The target is the dual-action ribosomal maturation protein DarP from Nitrosospira multiformis.

Target sequence: MEENLADNSEREARPSKTKRKKEMHALQNIGESLVRLDSRRLIELGLPDTLMEAVLEAKRMSKHGALRRQMQLIGKLMRDVDAEPIRKKLDLWGNSSAESTARLHQLERWRERLMADQQMQALSELGQKYPDADLQRLRALARNAVKEKLANKPPKSFRALFQELQKIIPAATGERPGEGID

Starting binder sequence: SRRLLREALRLMIRFLRFIRLESGESDPEKFEYFLIYLRGKASANGDPDASSVLSSLSEEERERIFRRALDEARRQ

The predicted pose of the binder on its target:
Amino acid sequence: MEENLADNSEREARPSKTKRKKEMHALQNIGESLVRLDSRRLIELGLPDTLMEAVLEAKRMSKHGALRRQMQLIGKLMRDVDAEPIRKKLDLWGNSSAESTARLHQLERWRERLMADQQMQALSELGQKYPDADLQRLRALARNAVKEKLANKPPKSFRALFQELQKIIPAATGERPGEGID
Amino acid sequence: SRRLLREALRLMIRFLRFIRLESGESDPEKFEYFLIYLRGKASANGDPDASSVLSSLSEEERERIFRRALDEARRQ
Repeated sequence: MEENLADNSEREARPSKTKRKKEMHALQNIGESLVRLDSRRLIELGLPDTLMEAVLEAKRMSKHGALRRQMQLIGKLMRDVDAEPIRKKLDLWGNSSAESTARLHQLERWRERLMADQQMQALSELGQKYPDADLQRLRALARNAVKEKLANKPPKSFRALFQELQKIIPAATGERPGEGID
Repeated sequence: SRRLLREALRLMIRFLRFIRLESGESDPEKFEYFLIYLRGKASANGDPDASSVLSSLSEEERERIFRRALDEARRQ
């Protein structure tokens, strides 16, 4: 171990000081994220046993003094771990939420197309992609939704159209909770 | 392989000591977490994935091994 790397000189002006501070903040953020992570996902990360045990212990602490000491230990242990695989997993799990939002926007776009001049094209595309889709029901709901909008009526068919599209278009592949164990 | 099974037992005992510190979950749930632990270790460290060997065992064999590991983890 080259202990004198940090004490080698007064070259505090070198870019490494700013880079080290930035890296320390990144490691601190990861450590805090690990403590907030549910136990199942934490176990999935394959952390070194000493780090995993330290994080699990921090999750059980209620006193801020003990938690502060435990977070310091976690920070020390994080310096000996390759943080990149951990960061990738944390990003992937965050992206699952973003994909759910993107799916909602996709469903909204299908509804807009079904209610507009693009209806025949949208019905054709839905029928090709989802052979079990009830295209007559989609057409009827879209027609009624347009009528409701023009008559300034409650948007019953407008909402029912969205619900029908939810039944037809499955959620993102590989996002089923029970399937993620394997 | 008998060697891989012995190593899996050793890891199970260590894991059960970890999970005891954190939760008192049911035995089937603890075994499920152990399989996740093994796959995580294999992925992170390039270790052999022993979870397939354990998954090939009958439910009776898995229950027997788990009970043995649990008893040993409590003895320390």

All structures and binding changes described here come from a model's prediction of each variant's interface, not from measurement.

The first candidate changes R to N at position 14, in the binder's first helix, where the arginine forms a salt bridge with the target's D49. Computed binding holds steady, and the starting design remains the reference. N14 hydrogen-bonds to the same aspartate, so a neutral polar contact seems able to stand in for the charged one.

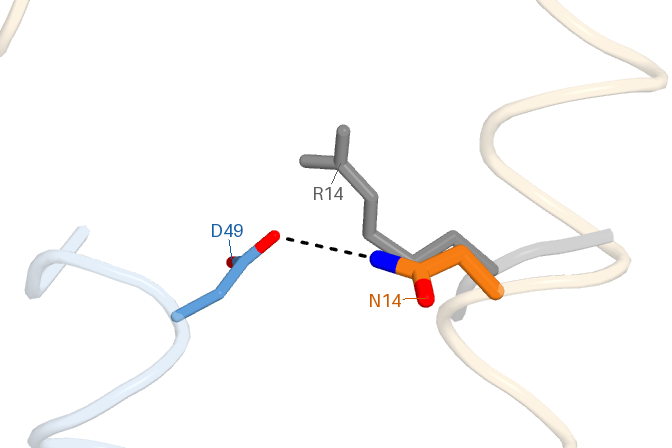
R to N at position 14 beside target D49, with the old side chain gray, the new one orange and the target blue. Throughout, dashed lines are the polar contacts of just the one model drawn; only those that persist from model to model count as bonds in the text.

Next door, F15 rests against the target's I43, and the mutation is F to L at position 15. It is predicted to be tolerated, but is not kept. Leucine still covers I43, which may be all this site requires. Elsewhere, binder L21 meets target R60, while binder Y37 lets go of target D49 and M52.

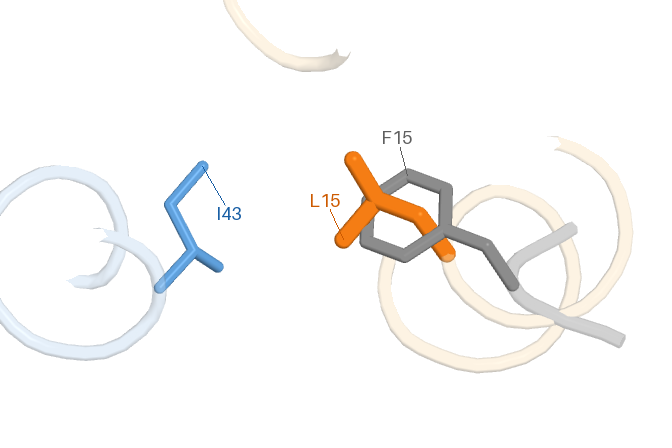
F to L at position 15, with target I43.

Three mutations come together: E to Q at position 22, K to S at position 41 and A to H at position 44. E22 is a loop residue without a lasting partner. In the second helix, K41 pairs with target D49 and hydrogen-bonds to the L47 backbone, while A44 lies against target G46. Predicted affinity decreases sharply, and the model cannot place the binder reliably. Losing the lysine's polar contacts is a plausible cause, though the three effects cannot be separated.

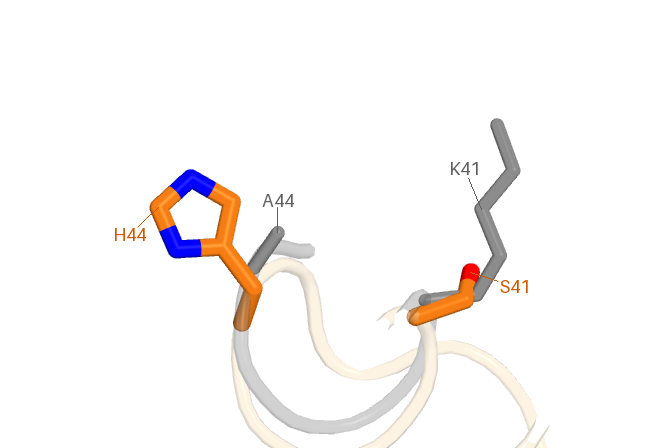
K to S at position 41 and A to H at position 44, with the old binder overlaid on the new pose.

Another candidate combines E to Q at position 32 with G to Y at position 40, both in the second helix. E32 grazes the target's R40, and G40 just brushes its E44, L45 and G46. Computed binding goes down steeply. There is no trustworthy pose to interpret, but a tyrosine ring may not fit where the helix passes so close to the target.

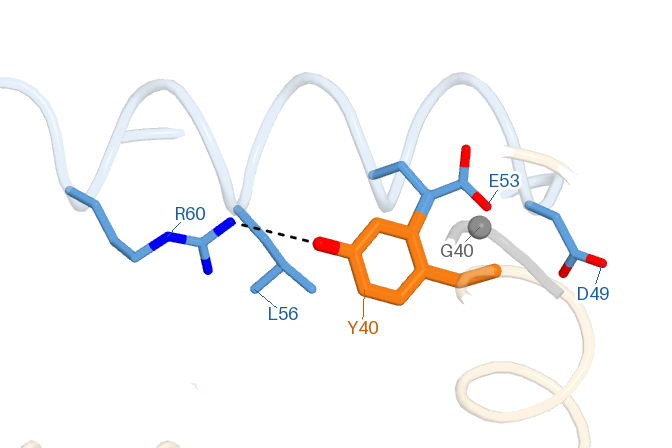
G to Y at position 40, with target D49, E53, L56 and R60 and the old binder superimposed on the new pose.

E to Q at position 32 also appears alongside F to Q at position 18 and L to I at position 21. F18, in the first helix, leans on target D49 and E53, whereas the loop residue L21 makes no persistent contact. This candidate is predicted to bind far more weakly, and its placement is uncertain. A polar glutamine might be a poor substitute for the ring's packing surface, but it is not tested alone.

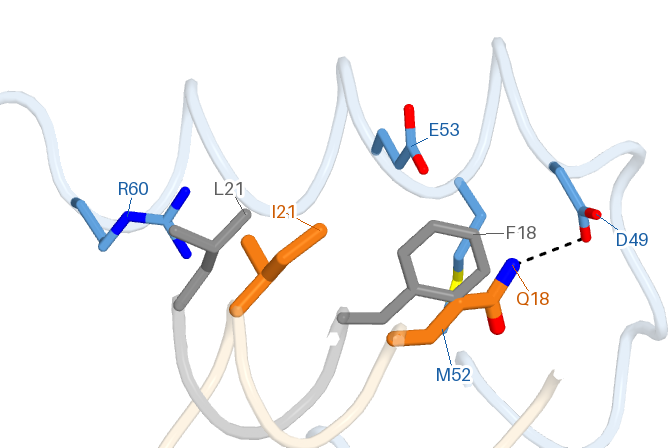
F to Q at position 18 and L to I at position 21, with target D49, M52, E53 and R60.

Taken by itself, E to Q at position 32 removes the charge from the side chain that skims target R40. Predicted affinity decreases. Q32 has no stable partner, binder A44 leaves target G46, and binder L21 reaches target E53. The glutamate may offer a loose attraction to R40, and its loss could contribute to both preceding results.

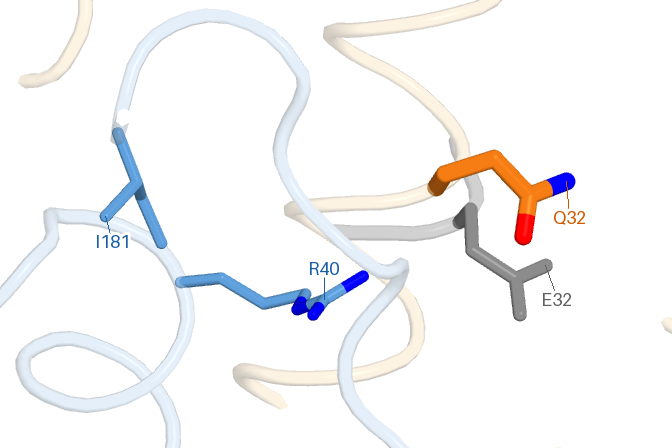
E to Q at position 32, with target R40 and I181.

Still on the starting design, F to L at position 18 replaces the ring lying against target D49 and E53. Computed binding goes up, and this becomes the reference. L18 keeps both contacts and adds the target's M52, suggesting that a smaller aliphatic group settles more readily against the methionine.

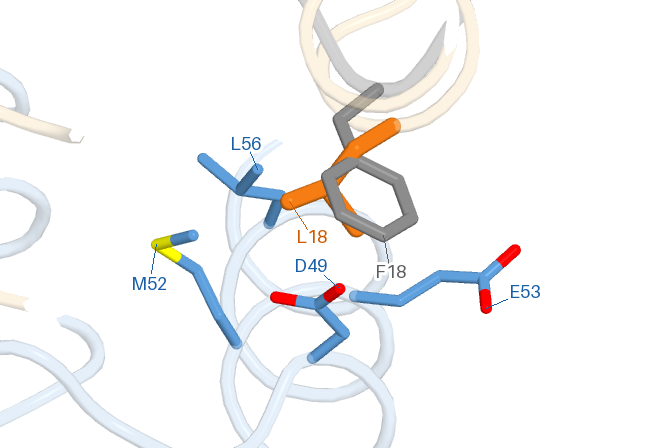
F to L at position 18, with target D49, M52, E53 and L56.

The next pair is D to N at position 47, in a loop, and E to R at position 72, in the fourth helix. Neither original residue holds on to the target. Predicted affinity is essentially unchanged, and the reference stays. The new side chains also remain unengaged, which probably explains the indifference, although binder R39 gains a salt bridge to target E44 and binder L18 slips off target D49.

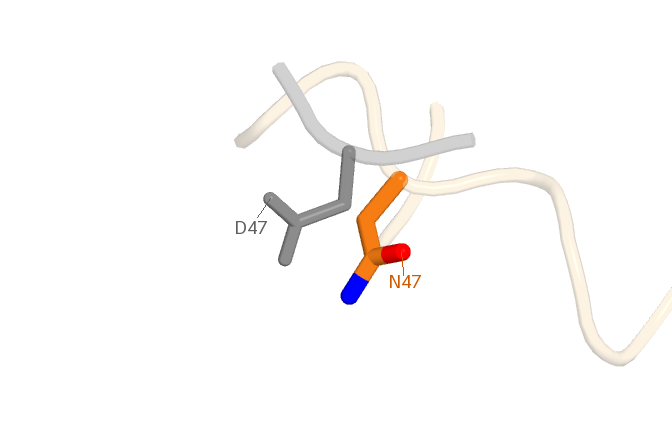
D to N at position 47, with the old binder overlaid on the new pose.

L to I at position 18 then comes with I to L at position 36. L18 touches target D49, M52 and E53, and I36, in the second helix, covers target R40, I43 and E44. The candidate is predicted to bind more tightly, so both mutations enter the reference. I18 keeps the same partners and L36 retains R40 and E44, but both L36 and its neighbour Y37 lose target I43. These contacts do not explain the gain.

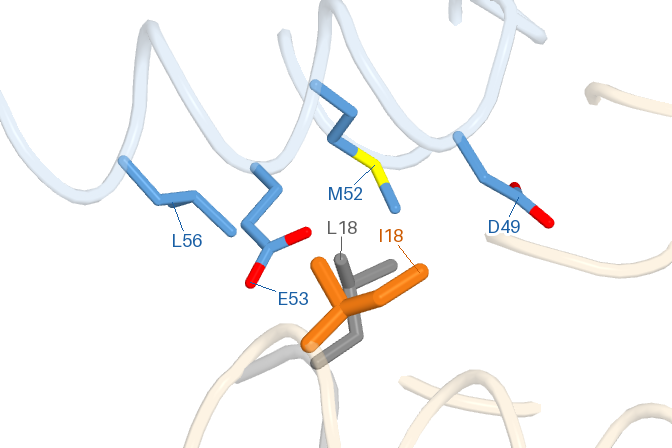
L to I at position 18, with target D49, M52, E53 and L56.

On this background, L to R at position 36 is paired with G to A at position 40. The leucine sits against target R40 and E44, and the glycine lightly touches target E44 through G46. The pair is predicted to be severely damaging, leaving no dependable pose. The arginine could be repelled by target R40, or the added methyl group could crowd the target's backbone.

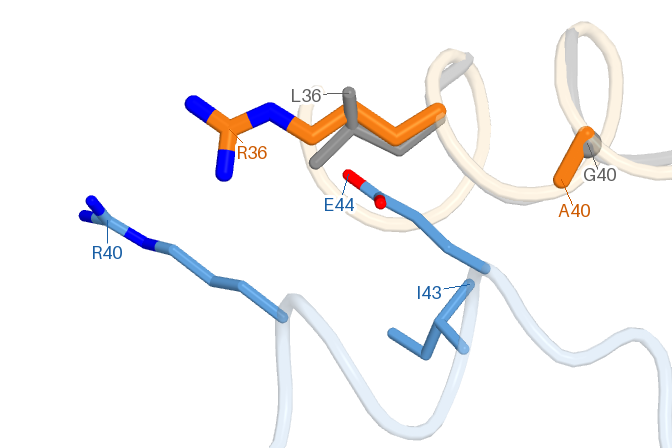
L to R at position 36 and G to A at position 40, with target R40, I43 and E44 and the old binder overlaid on the new pose.

G to S at position 40 alters the same closely placed glycine, together with P to E at position 28, where the proline has no regular target contact. Computed binding probably goes down. E28 finds no partner, while S40 presses on target E44 and hydrogen-bonds to the I43 and E44 backbone. Binder L36 regains target I43, and binder N45 bonds to the target's G46 backbone. However, the binder's F15, Y33 and K41 lose their respective contacts with target I43, R40 and L47. As with tyrosine and alanine, a side chain here may disturb how the helix sits, though none of them is tested alone.

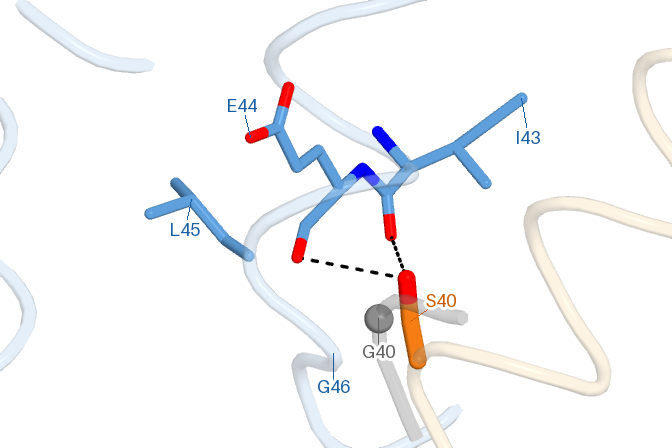
G to S at position 40, with target I43, E44, L45 and G46.

A to I at position 44 enlarges the residue facing target G46. Predicted affinity stays level, and the reference is retained. I44 reaches target L45 and P85, and its backbone hydrogen-bonds to target R159. Binder R39 picks up target H105 and E108, but binder R20 loses a salt bridge to target E57, so gains and losses may cancel.

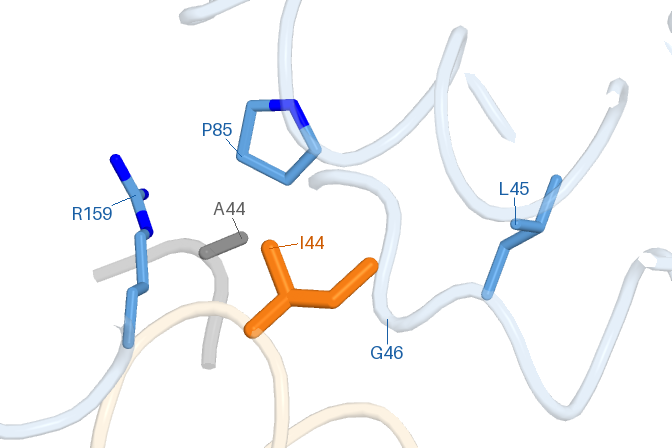
A to I at position 44, with target L45, G46, P85 and R159 and the old binder superimposed on the new pose.

Another candidate joins I to V at position 13 with L to I at position 36. I13, in the first helix, has no consistent target partner, and L36 contacts target R40 and E44. Computed binding hardly moves, and neither mutation is kept. I36 and Y37 recover target I43, while binder A44 trades target G46 for a backbone hydrogen bond to R159. Position 36 seems to accept either isomer, hinting that the earlier gain owes more to I18.

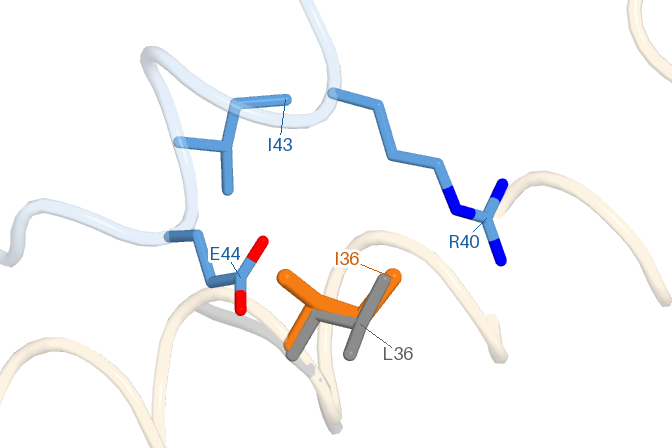
L to I at position 36, with target R40, I43 and E44 and the old binder overlaid on the new pose.

Y to N at position 37 comes with A to I at position 44 and S to E at position 52. Y37 hydrogen-bonds to target D49 and lies against it and M52, A44 meets target G46, and S52, in the third helix, has no steady partner. Predicted affinity increases, making this the reference. The binder shifts: N37 nestles against target I43 and hydrogen-bonds to its backbone, I44 contacts target L45, P85 and K89, and E52 stays unengaged. Since I44 alone makes little difference, the shorter residue at 37 may allow a pose that suits it, but the credit belongs to the combination.

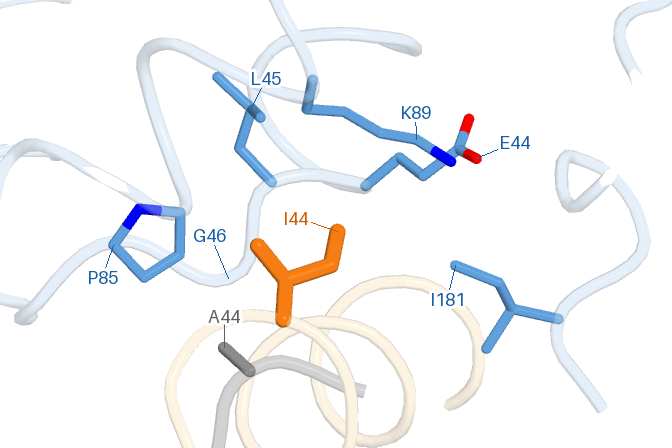
A to I at position 44, with target E44, L45, G46, P85, K89 and I181.

This candidate is the best overall, with a confidently modelled interface and far tighter predicted binding than the start. It carries I18, L36, N37, I44 and E52.

Final binder sequence: SRRLLREALRLMIRFLRIIRLESGESDPEKFEYFLLNLRGKASINGDPDASEVLSSLSEEERERIFRRALDEARRQ

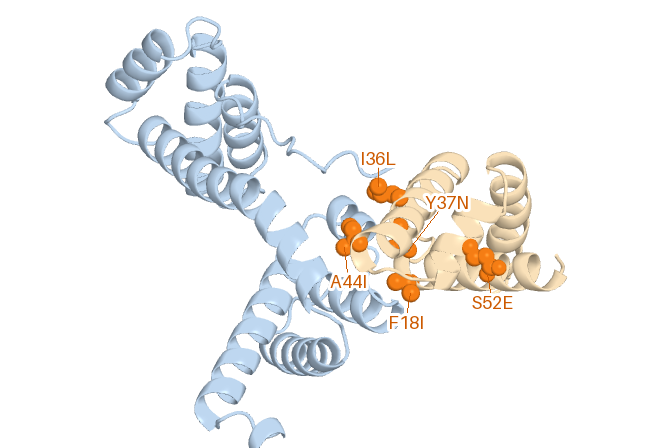
The final complex, with the target pale blue, the binder pale orange and side chains that differ from the start as orange spheres.

The predictions favor a binder that lays hydrophobic side chains from two helices across DarP. Position 18 does best with an aliphatic residue against target D49, M52 and E53. Binder F15, Y33 and L36 gather around target I43, with leucine tolerated at 15 and isoleucine at 36. Isoleucine at 44 extends the packing to target L45, P85 and K89, but is favored only in the company of N37 and E52.

Polar contacts complete the modelled interface. The binder's N37 and N45 hydrogen-bond to the target backbone, while its R14, R20 and K41 pair with target E53, E57 and D49, respectively, although the charge at 14 appears dispensable in the starting design. The predictions argue against neutralizing binder E32. Less certainly, because the mutations come in groups, they also disfavor any side chain at position 40, glutamine at 18, arginine at 36, and serine at 41 together with histidine at 44.